Side-chain variation in a minibinder directed at a Gallibacterium YgfZ-like protein

The target is the tRNA-modifying protein YgfZ-like beta-barrel domain-containing protein from Gallibacterium.

Target sequence: MSSLNNINGLAAKLNNYCVIEINGVDSQTFLQGQLTCDVVNMSANSSTLAAHCDPKGKVISLFRLIKFSAEQFWFVFDNSLLPLALQQLKKYAVFSKVTFVEKNLHIAAFSEDCLPNDLITDAEVTTTADKILVRVNAENDFYLLFSESEQAQSEQAEQWKWLNIVNGEPLFTAVAQGEFIPQALNLQHLEQAISFTKGCYIGQETIARAKYRGANKLAMFTLVADEIEAVEIGSSVQMALENGWRKTGTIINFAHYQQQTWLQVVLNKDVPPETPFRLAEDGAVYQLLENRFEEQ

Starting binder sequence: GVDYSGMTEEEALNTMLAIHKDELAAAQAEYEVLDAAFEAAEARGDSEDVLDSLEEQITDIIGVISDLKIMIMQIRNYLQ

In silico complex, binder last:
């Protein structure tokens, strides 16, 4: 409940993200064989989180997929992913009538109270003459606005990152590329990011083994400390034991927000509830937040 | 290696398709052997090191299988 009130006042320009347009008569068929989500059954003018994996099922890119039609899609993701994400897509596109074009657009994120008045809508994806607005339904809703002109003046980078962390959405960057299967990042719990009923796609066998054979040992957790502390993405944390501390896990990303440090950390999913963590011997103590995806 | 010189594009792609189908069958057979070995090791209560080693091999062969399946699908779609 409490994090819901922190949505207000977001009007952030997103300088660290890029848009790749996938266009062509084969776009839907190509993406259906590449992505973890069910592209064929997405409605036109809808969006979802999705992943593109290598053949071993490790996530190469994690992005917001926007479907305009069977022939036109956008990938929206962190800039650091771009070289490998394009390389992986093009590797498998040799026989497909598709193109990949980086769009030169301004990207902004808004809470509802900060939306420009002329953009209020019930639609998931709204296209005007000069703007595209995407409504993202999450635990804390937000909007993405794509345009030829700048629509937000402040980066608000820490508030934007914090919003993603409280929504449980991985802030996935190049540091994590090729390291984790989708389930280690909780993607099976987010939107329609993974379809377990679609046909063949790259890396599917590993993802199926995690689902049906219990092969996945990892999950992404949120850790919080009541102080600001320097964080190194990709480093380990120290988990408290009865007699000491053990180095474990991988920090995916973090935010400094309202005098707190918030971490996204991939850990063994069997970590005991309320286990304390720290980054260093004399550092802050982090609390492990409840797993929001655990059922009853 | 197969020498593709002198073939039409269609002939070369059908040759690649046949080779990839044979490679896929071999990889699937290897997967079944590894999967059975993993289940047997698990039933015996073998160490985590043994299970982890078998899981790495399974992941490697899955990578081969997945890549071949996508390549076969793409060649078939192009030829139609």
């Amino acid at each position: 409940m409490s994090s819901l009130n922190n949505i207000n006042g977001l009007a952030a320009k997103l300088n660290n993200y890029c848009v790749i347009e996938i266009n062509g008569v084969d776009s839907q068929t190509f993406l259906q064989g590449q992505l973890t989500c069910d592209v064929v059954n997405m409605s036109a003018n809808s969006s979802t989180l999705a992943a593109h994996c290598d053949p071993k099922g490790k996530v190469i890119s994690l992005f917001r997929l926007i479907k305009f039609s069977a022939e036109q899609f956008w990938f929206v993701f962190d800039n650091s992913l771009l070289p490998l994400a394009l390389q992986q897509l093009k590797k498998y596109a040799v026989f497909s009538k598709v193109t990949f074009v980086e769009k030169n657009l301004h990207i902004a994120a808004f809470s509802e109270d900060c939306l420009p008045n002329d953009l209020i809508t019930d639609a998931e994806v709204t296209t005007t003459a000069d703007k595209i607005l995407v409504r993202v339904n999450a635990e804390n809703d937000f909007y993405l606005l794509f345009s030829e002109s700048e629509q937000a003046q402040s980066e608000q980078a820490e508030q934007w990152k914090w919003l993603n962390i409280v929504n449980g959405e991985p802030l996935f960057t190049a540091v994590a590329q090729g390291e984790f299967i989708p389930q280690a990042l909780n993607l099976q719990h987010l939107e329609q990011a993974i379809s377990f009923t679609k046909g063949c796609y790259i890396g599917q066998e590993t993802i199926a083994r995690a689902k049906y054979r219990g092969a996945n040992k990892l999950a992404m957790f949120t850790l919080v400390a009541d102080e600001i502390e320097a964080v190194e993405i990709g480093s380990s944390v120290q988990m408290a034991l009865e007699n000491g501390w053990r180095k474990t896990g991988t920090i995916i990303n973090f935010a400094h927000y309202q005098q707190q440090t918030w971490l996204q950390v991939v850990l063994n999913k069997d970590v005991p509830p309320e286990t304390p963590f720290r980054l260093a011997e004399d550092g802050a103590v982090y609390q492990l937040l409840e797993n929001r995806f655990e059922e009853q | 290696g197969v020498d593709y010189s002198g073939m039409t594009e269609e002939e070369a792609l059908n040759t690649m398709l046949a080779i990839h189908k044979d490679e896929l069958a071999a990889a699937q057979a290897e997967y079944e052997v590894l999967d059975a070995a993993f289940e047997a090791a698990e039933a015996r209560g073998d160490s985590e090191d043994v299970l982890d080693s078998l899981e790495e091999q399974i992941t490697d062969i899955i990578g081969v299988i997945s890549d071949l399946k996508i390549m076969i699908m793409q060649i078939r779609n192009y030829l139609q």

All structures and effects described here come from computational prediction, and none has been confirmed by experiment.

(1) The first step, D35Q, replaces binder Asp35, which forms salt bridges from helix 1 to target Arg209 and Arg213. This mutation is predicted to disfavor binding, so the starting design remains the reference. The variant cannot be placed reliably on the target, plausibly because a neutral amide is a poor partner for the positively charged arginines.

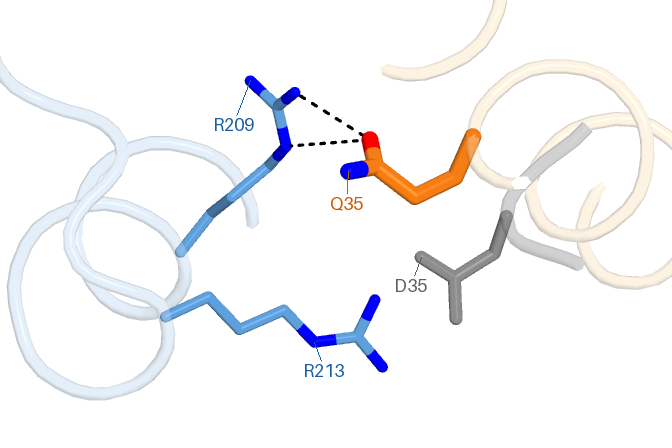
D35Q beside target Arg209 and Arg213, with the old side chain in gray, the new one in orange and target residues in blue. Dashes in these pictures mark polar contacts in a single prediction; only those that persist from model to model count as bonds in the text.

(2) S66N alters Ser66 in binder helix 2, which rests against target Pro55 and hydrogen-bonds to the backbone of target Gly203. Predicted binding deteriorates. No dependable binding geometry emerges, and asparagine may be too large to sit so near the target backbone.

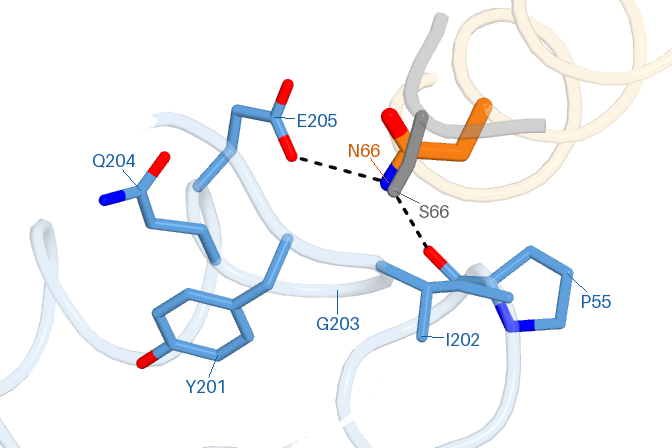
S66N with target Pro55 and the stretch from Tyr201 to Glu205.

(3) I70T changes binder Ile70, which lies against Tyr201 and Ile202 in a target loop. Modelling suggests poorer binding. The arrangement of the complex becomes uncertain, probably because the smaller, more polar threonine covers this hydrophobic patch less well.

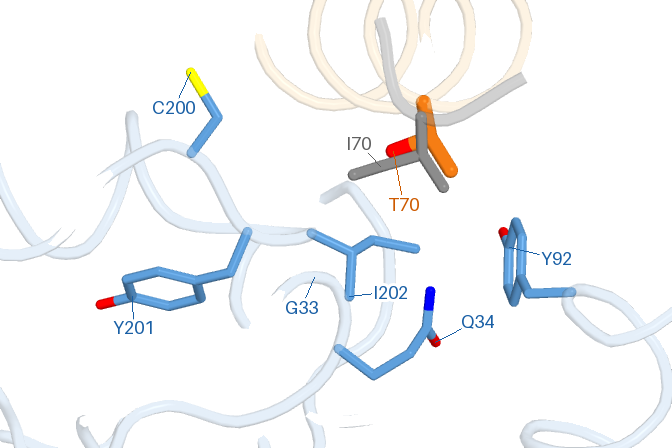
I70T among target residues including Cys200, Tyr201 and Ile202.

(4) L13M exchanges binder Leu13, a helix 1 contact of target Phe95. The mutation is expected to weaken binding. The variant has no trustworthy placement, although one possible reading is that branched leucine fits the aromatic ring better than flexible methionine.

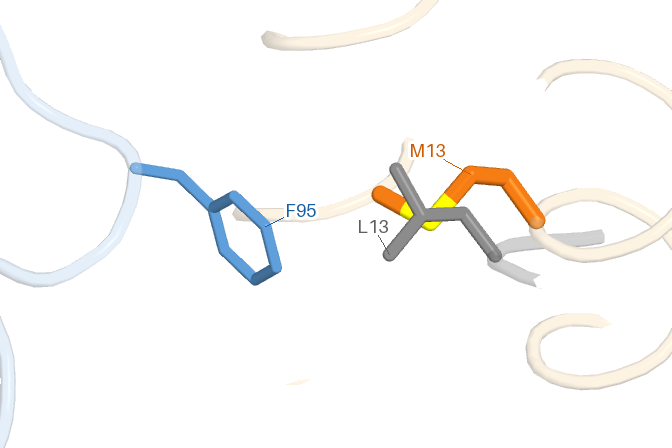
L13M next to target Phe95.

(5) Q74L replaces Gln74 in binder helix 2, which leans on target Tyr92 and hydrogen-bonds to its backbone. This interface mutation is predicted to favor binding, and the variant becomes the reference. Leu74 keeps the packing but gives up the hydrogen bond, so its shorter or less polar side chain may fit better beside the tyrosine.

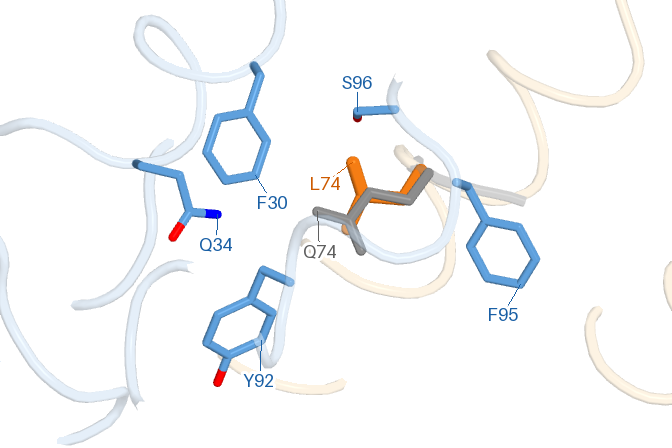
Q74L with target Tyr92, Phe95 and their neighbors.

(6) M73V shortens binder Met73, which only grazes target Gly33. Computed binding remains comparable, and the mutation is not retained. Val73 makes no persistent contact with the target, suggesting that the original one contributes little.

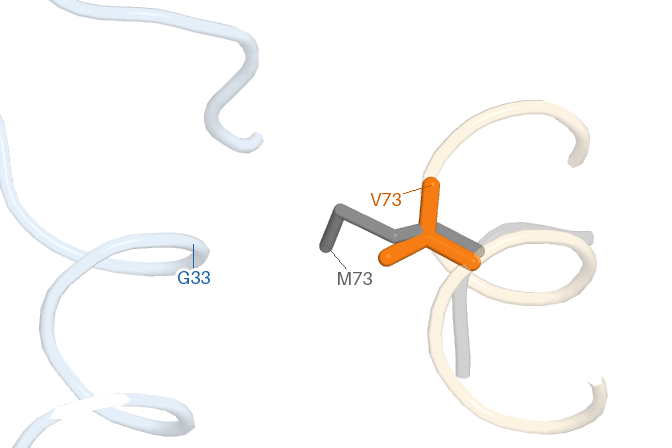
M73V near target Gly33.

(7) Y31H replaces Tyr31 in binder helix 1, a hydrogen-bond partner of target Arg209. The calculation points to poorer binding. His31 merely brushes target Glu205, and the salt bridges from binder Asp35 to target Arg209 and Arg213 disappear, as does that from binder Glu39 to Arg213. The longer reach of tyrosine may help organize this charged cluster.

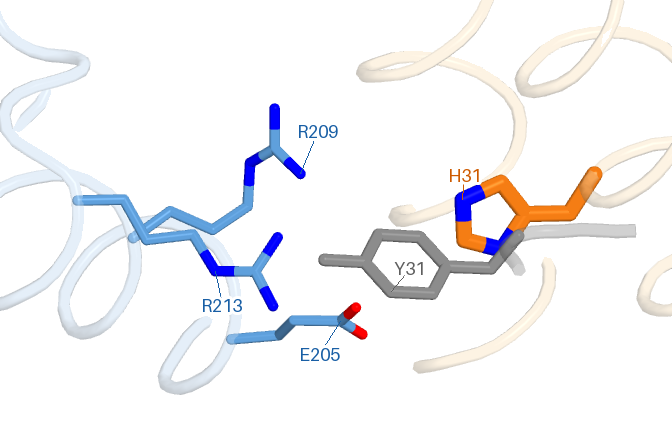
Y31H with target Glu205, Arg209 and Arg213.

(8) L17I changes Leu17 in binder helix 1, which has no lasting contact with the target. The mutation strengthens predicted binding and joins Q74L in the reference. Ile17 also lacks a regular target partner, while binder Ile70 loses a contact with target Tyr92. These contacts do not explain the gain.

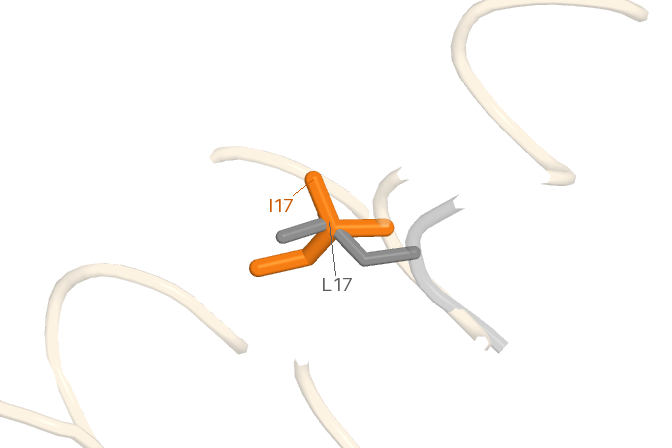
L17I, with no target residue close enough to be drawn.

(9) L74N puts a short amide in place of binder Leu74, which sits against target Tyr92. Its modelled influence on binding is neutral, and leucine stays. Asn74 hydrogen-bonds to the Tyr92 backbone, as glutamine does. Since leucine outranks glutamine but only matches asparagine, length may matter more here than polarity, although the comparisons use different references.

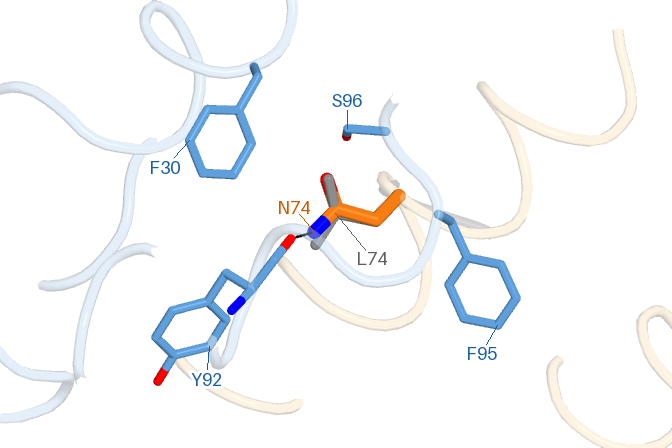
L74N with target Phe30, Tyr92, Phe95 and Ser96.

(10) S66Y places an aromatic ring at binder Ser66, which in the current reference touches target Pro55 and hydrogen-bonds to target Glu205 and the Gly203 backbone. Predicted binding deteriorates sharply. No convincing complex is obtained, most likely because tyrosine cannot fit the space that serine occupies.

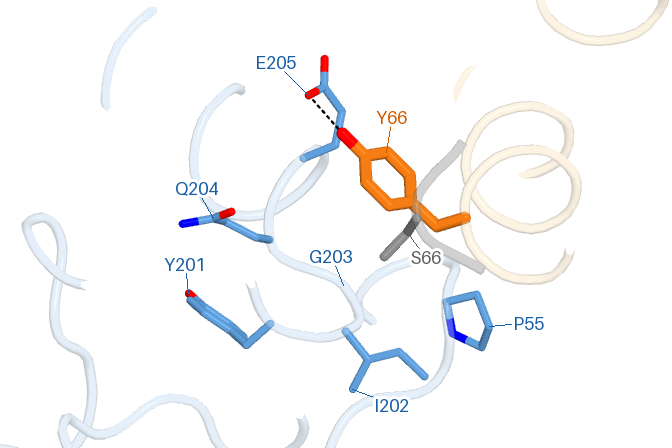
S66Y among target residues including Pro55, Gly203 and Glu205.

(11) Y78L replaces Tyr78, which meets target Phe95 near the end of binder helix 2. The prediction indicates poorer binding. Leu78 still reaches Phe95, but binder Leu13 and Ile75 no longer do. Packing gained by binder Lys69 on target Cys200 and by binder Ile70 on target Tyr92 apparently fails to compensate. The tyrosine ring may hold the hydrophobic cluster around Phe95 together.

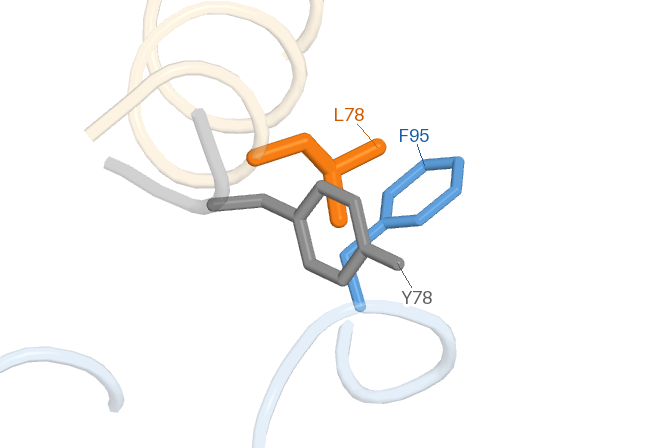
Y78L beside target Phe95.

(12) I62F enlarges Ile62 in binder helix 2, which lies against target Glu205 and Thr206. The mutation greatly strengthens predicted binding and is carried forward with L17I/Q74L. Phe62 keeps these contacts and also reaches target Arg209. Its broad ring probably covers the nonpolar portions of these side chains, which offer a packing surface even on a charged helix.

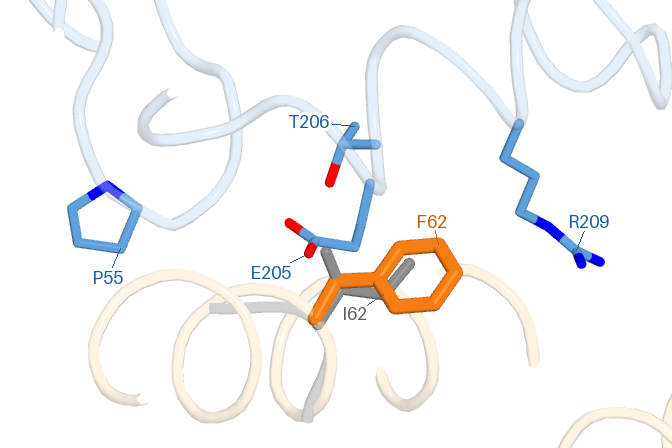
I62F with target Pro55, Glu205, Thr206 and Arg209.

(13) L74N is now applied to the Phe62 reference, where binder Leu74 still contacts target Tyr92. The mutation has a neutral influence on computed binding and is not adopted. Asn74 again bonds to the Tyr92 backbone, consistent with a roughly even trade between packing and hydrogen bonding.

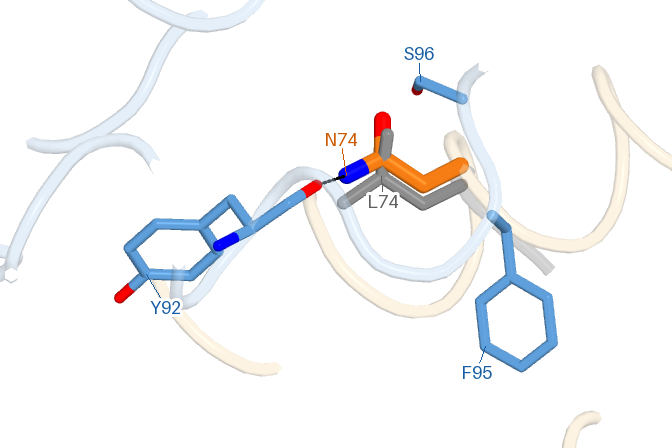
L74N with target Tyr92, Phe95 and Ser96.

(14) E39Q removes the charge of binder Glu39, which forms a salt bridge from helix 1 to target Arg213. Predicted binding remains comparable, and the reference keeps glutamate. Gln39 makes only marginal contact with Arg213. The bridge seems dispensable, perhaps because binder Asp35 also pairs with that arginine.

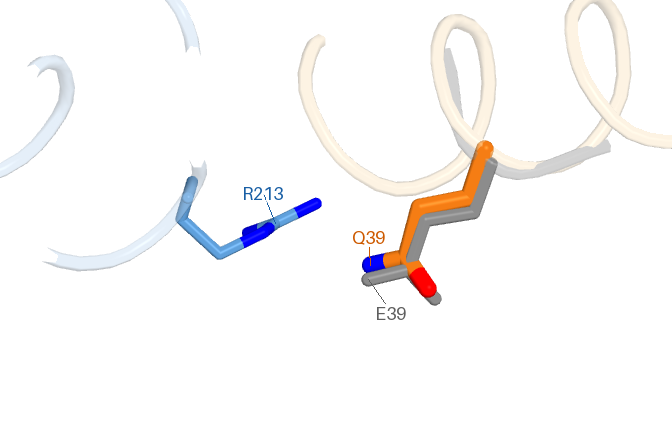
E39Q next to target Arg213.

(15) S66N recurs in the current reference, where binder Ser66 retains its contact with target Pro55 and its hydrogen bonds to target Gly203 and Glu205. Modelling suggests much poorer binding. Asn66 rests against the same residues but forms neither hydrogen bond, while binder Lys69 gains packing on target Cys200. The site appears to depend on the geometry of a small hydroxyl.

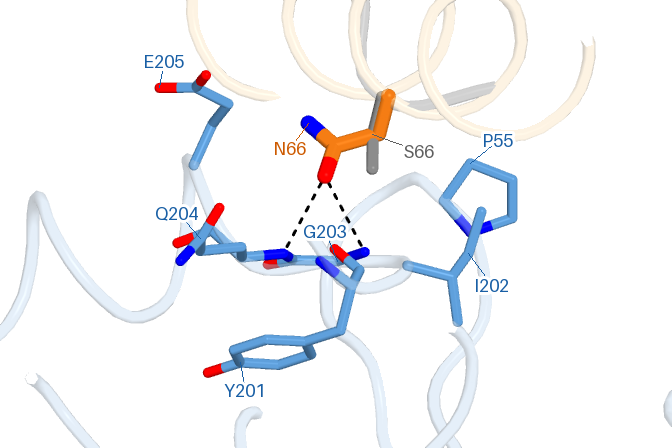
S66N with target Pro55, Gly203, Glu205 and adjacent residues.

(16) G63V adds a side chain at Gly63 in binder helix 2, which lightly touches target Pro55 and Lys56. The mutation is predicted to weaken binding. Val63 packs against both, and binder Met73 settles on target Gly33. However, binder Asp60 loses its salt bridge to target Lys56, binder Asp67 its hydrogen bond to target Tyr92, and binder Leu13 its contact with target Phe95. The added bulk probably shifts how the binder sits.

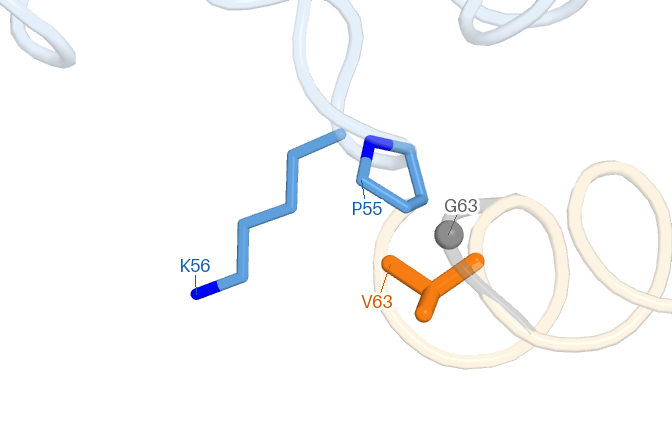
G63V beside target Pro55 and Lys56.

(17) R76Q neutralizes Arg76 in binder helix 2, which has no consistent partner on the target. Its expected influence on binding is neutral, and the reference stands. Gln76 is similarly unengaged, as would suit a position outside the interface.

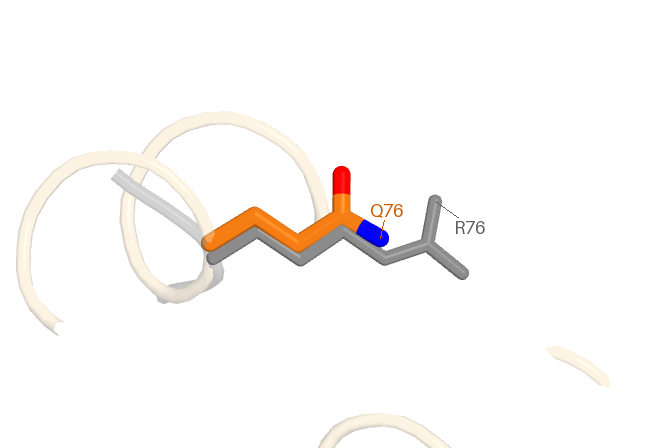
R76Q, with no target residue near enough to appear.

The best design is L17I/I62F/Q74L, which has a confidently modelled interface and is predicted to bind far better than the starting design.

Final binder sequence: GVDYSGMTEEEALNTMIAIHKDELAAAQAEYEVLDAAFEAAEARGDSEDVLDSLEEQITDIFGVISDLKIMIMLIRNYLQ

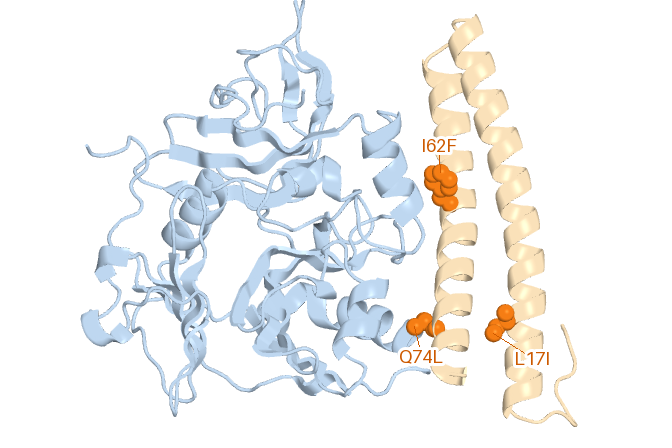
The whole final complex, with the target in pale blue, the binder in pale orange and the side chains of L17I/I62F/Q74L as orange spheres.

The predictions favor a binder whose helix 2 presents an aromatic ring at position 62 to target Glu205, Thr206 and Arg209, with small residues nearby: glycine at 63 and a hydrogen-bonding serine at 66. Further along, they favor hydrophobic Ile70 against the target loop from Cys200 to Ile202, and either leucine or asparagine at 74 against target Tyr92. Target Phe95 is best served by binder Leu13 and aromatic Tyr78. On helix 1, the Tyr31 hydroxyl and the Asp35 carboxylate engage the target's Arg209 and Arg213 patch, and isoleucine is preferred at 17 for reasons the contacts leave open.

Binder positions 39, 73 and 76 tolerate the mutations tried. The predictions argue against adding bulk at 63 or 66, removing the charge at 35, replacing the tyrosines at 31 and 78 with smaller residues, introducing threonine at 70, and substituting methionine at 13.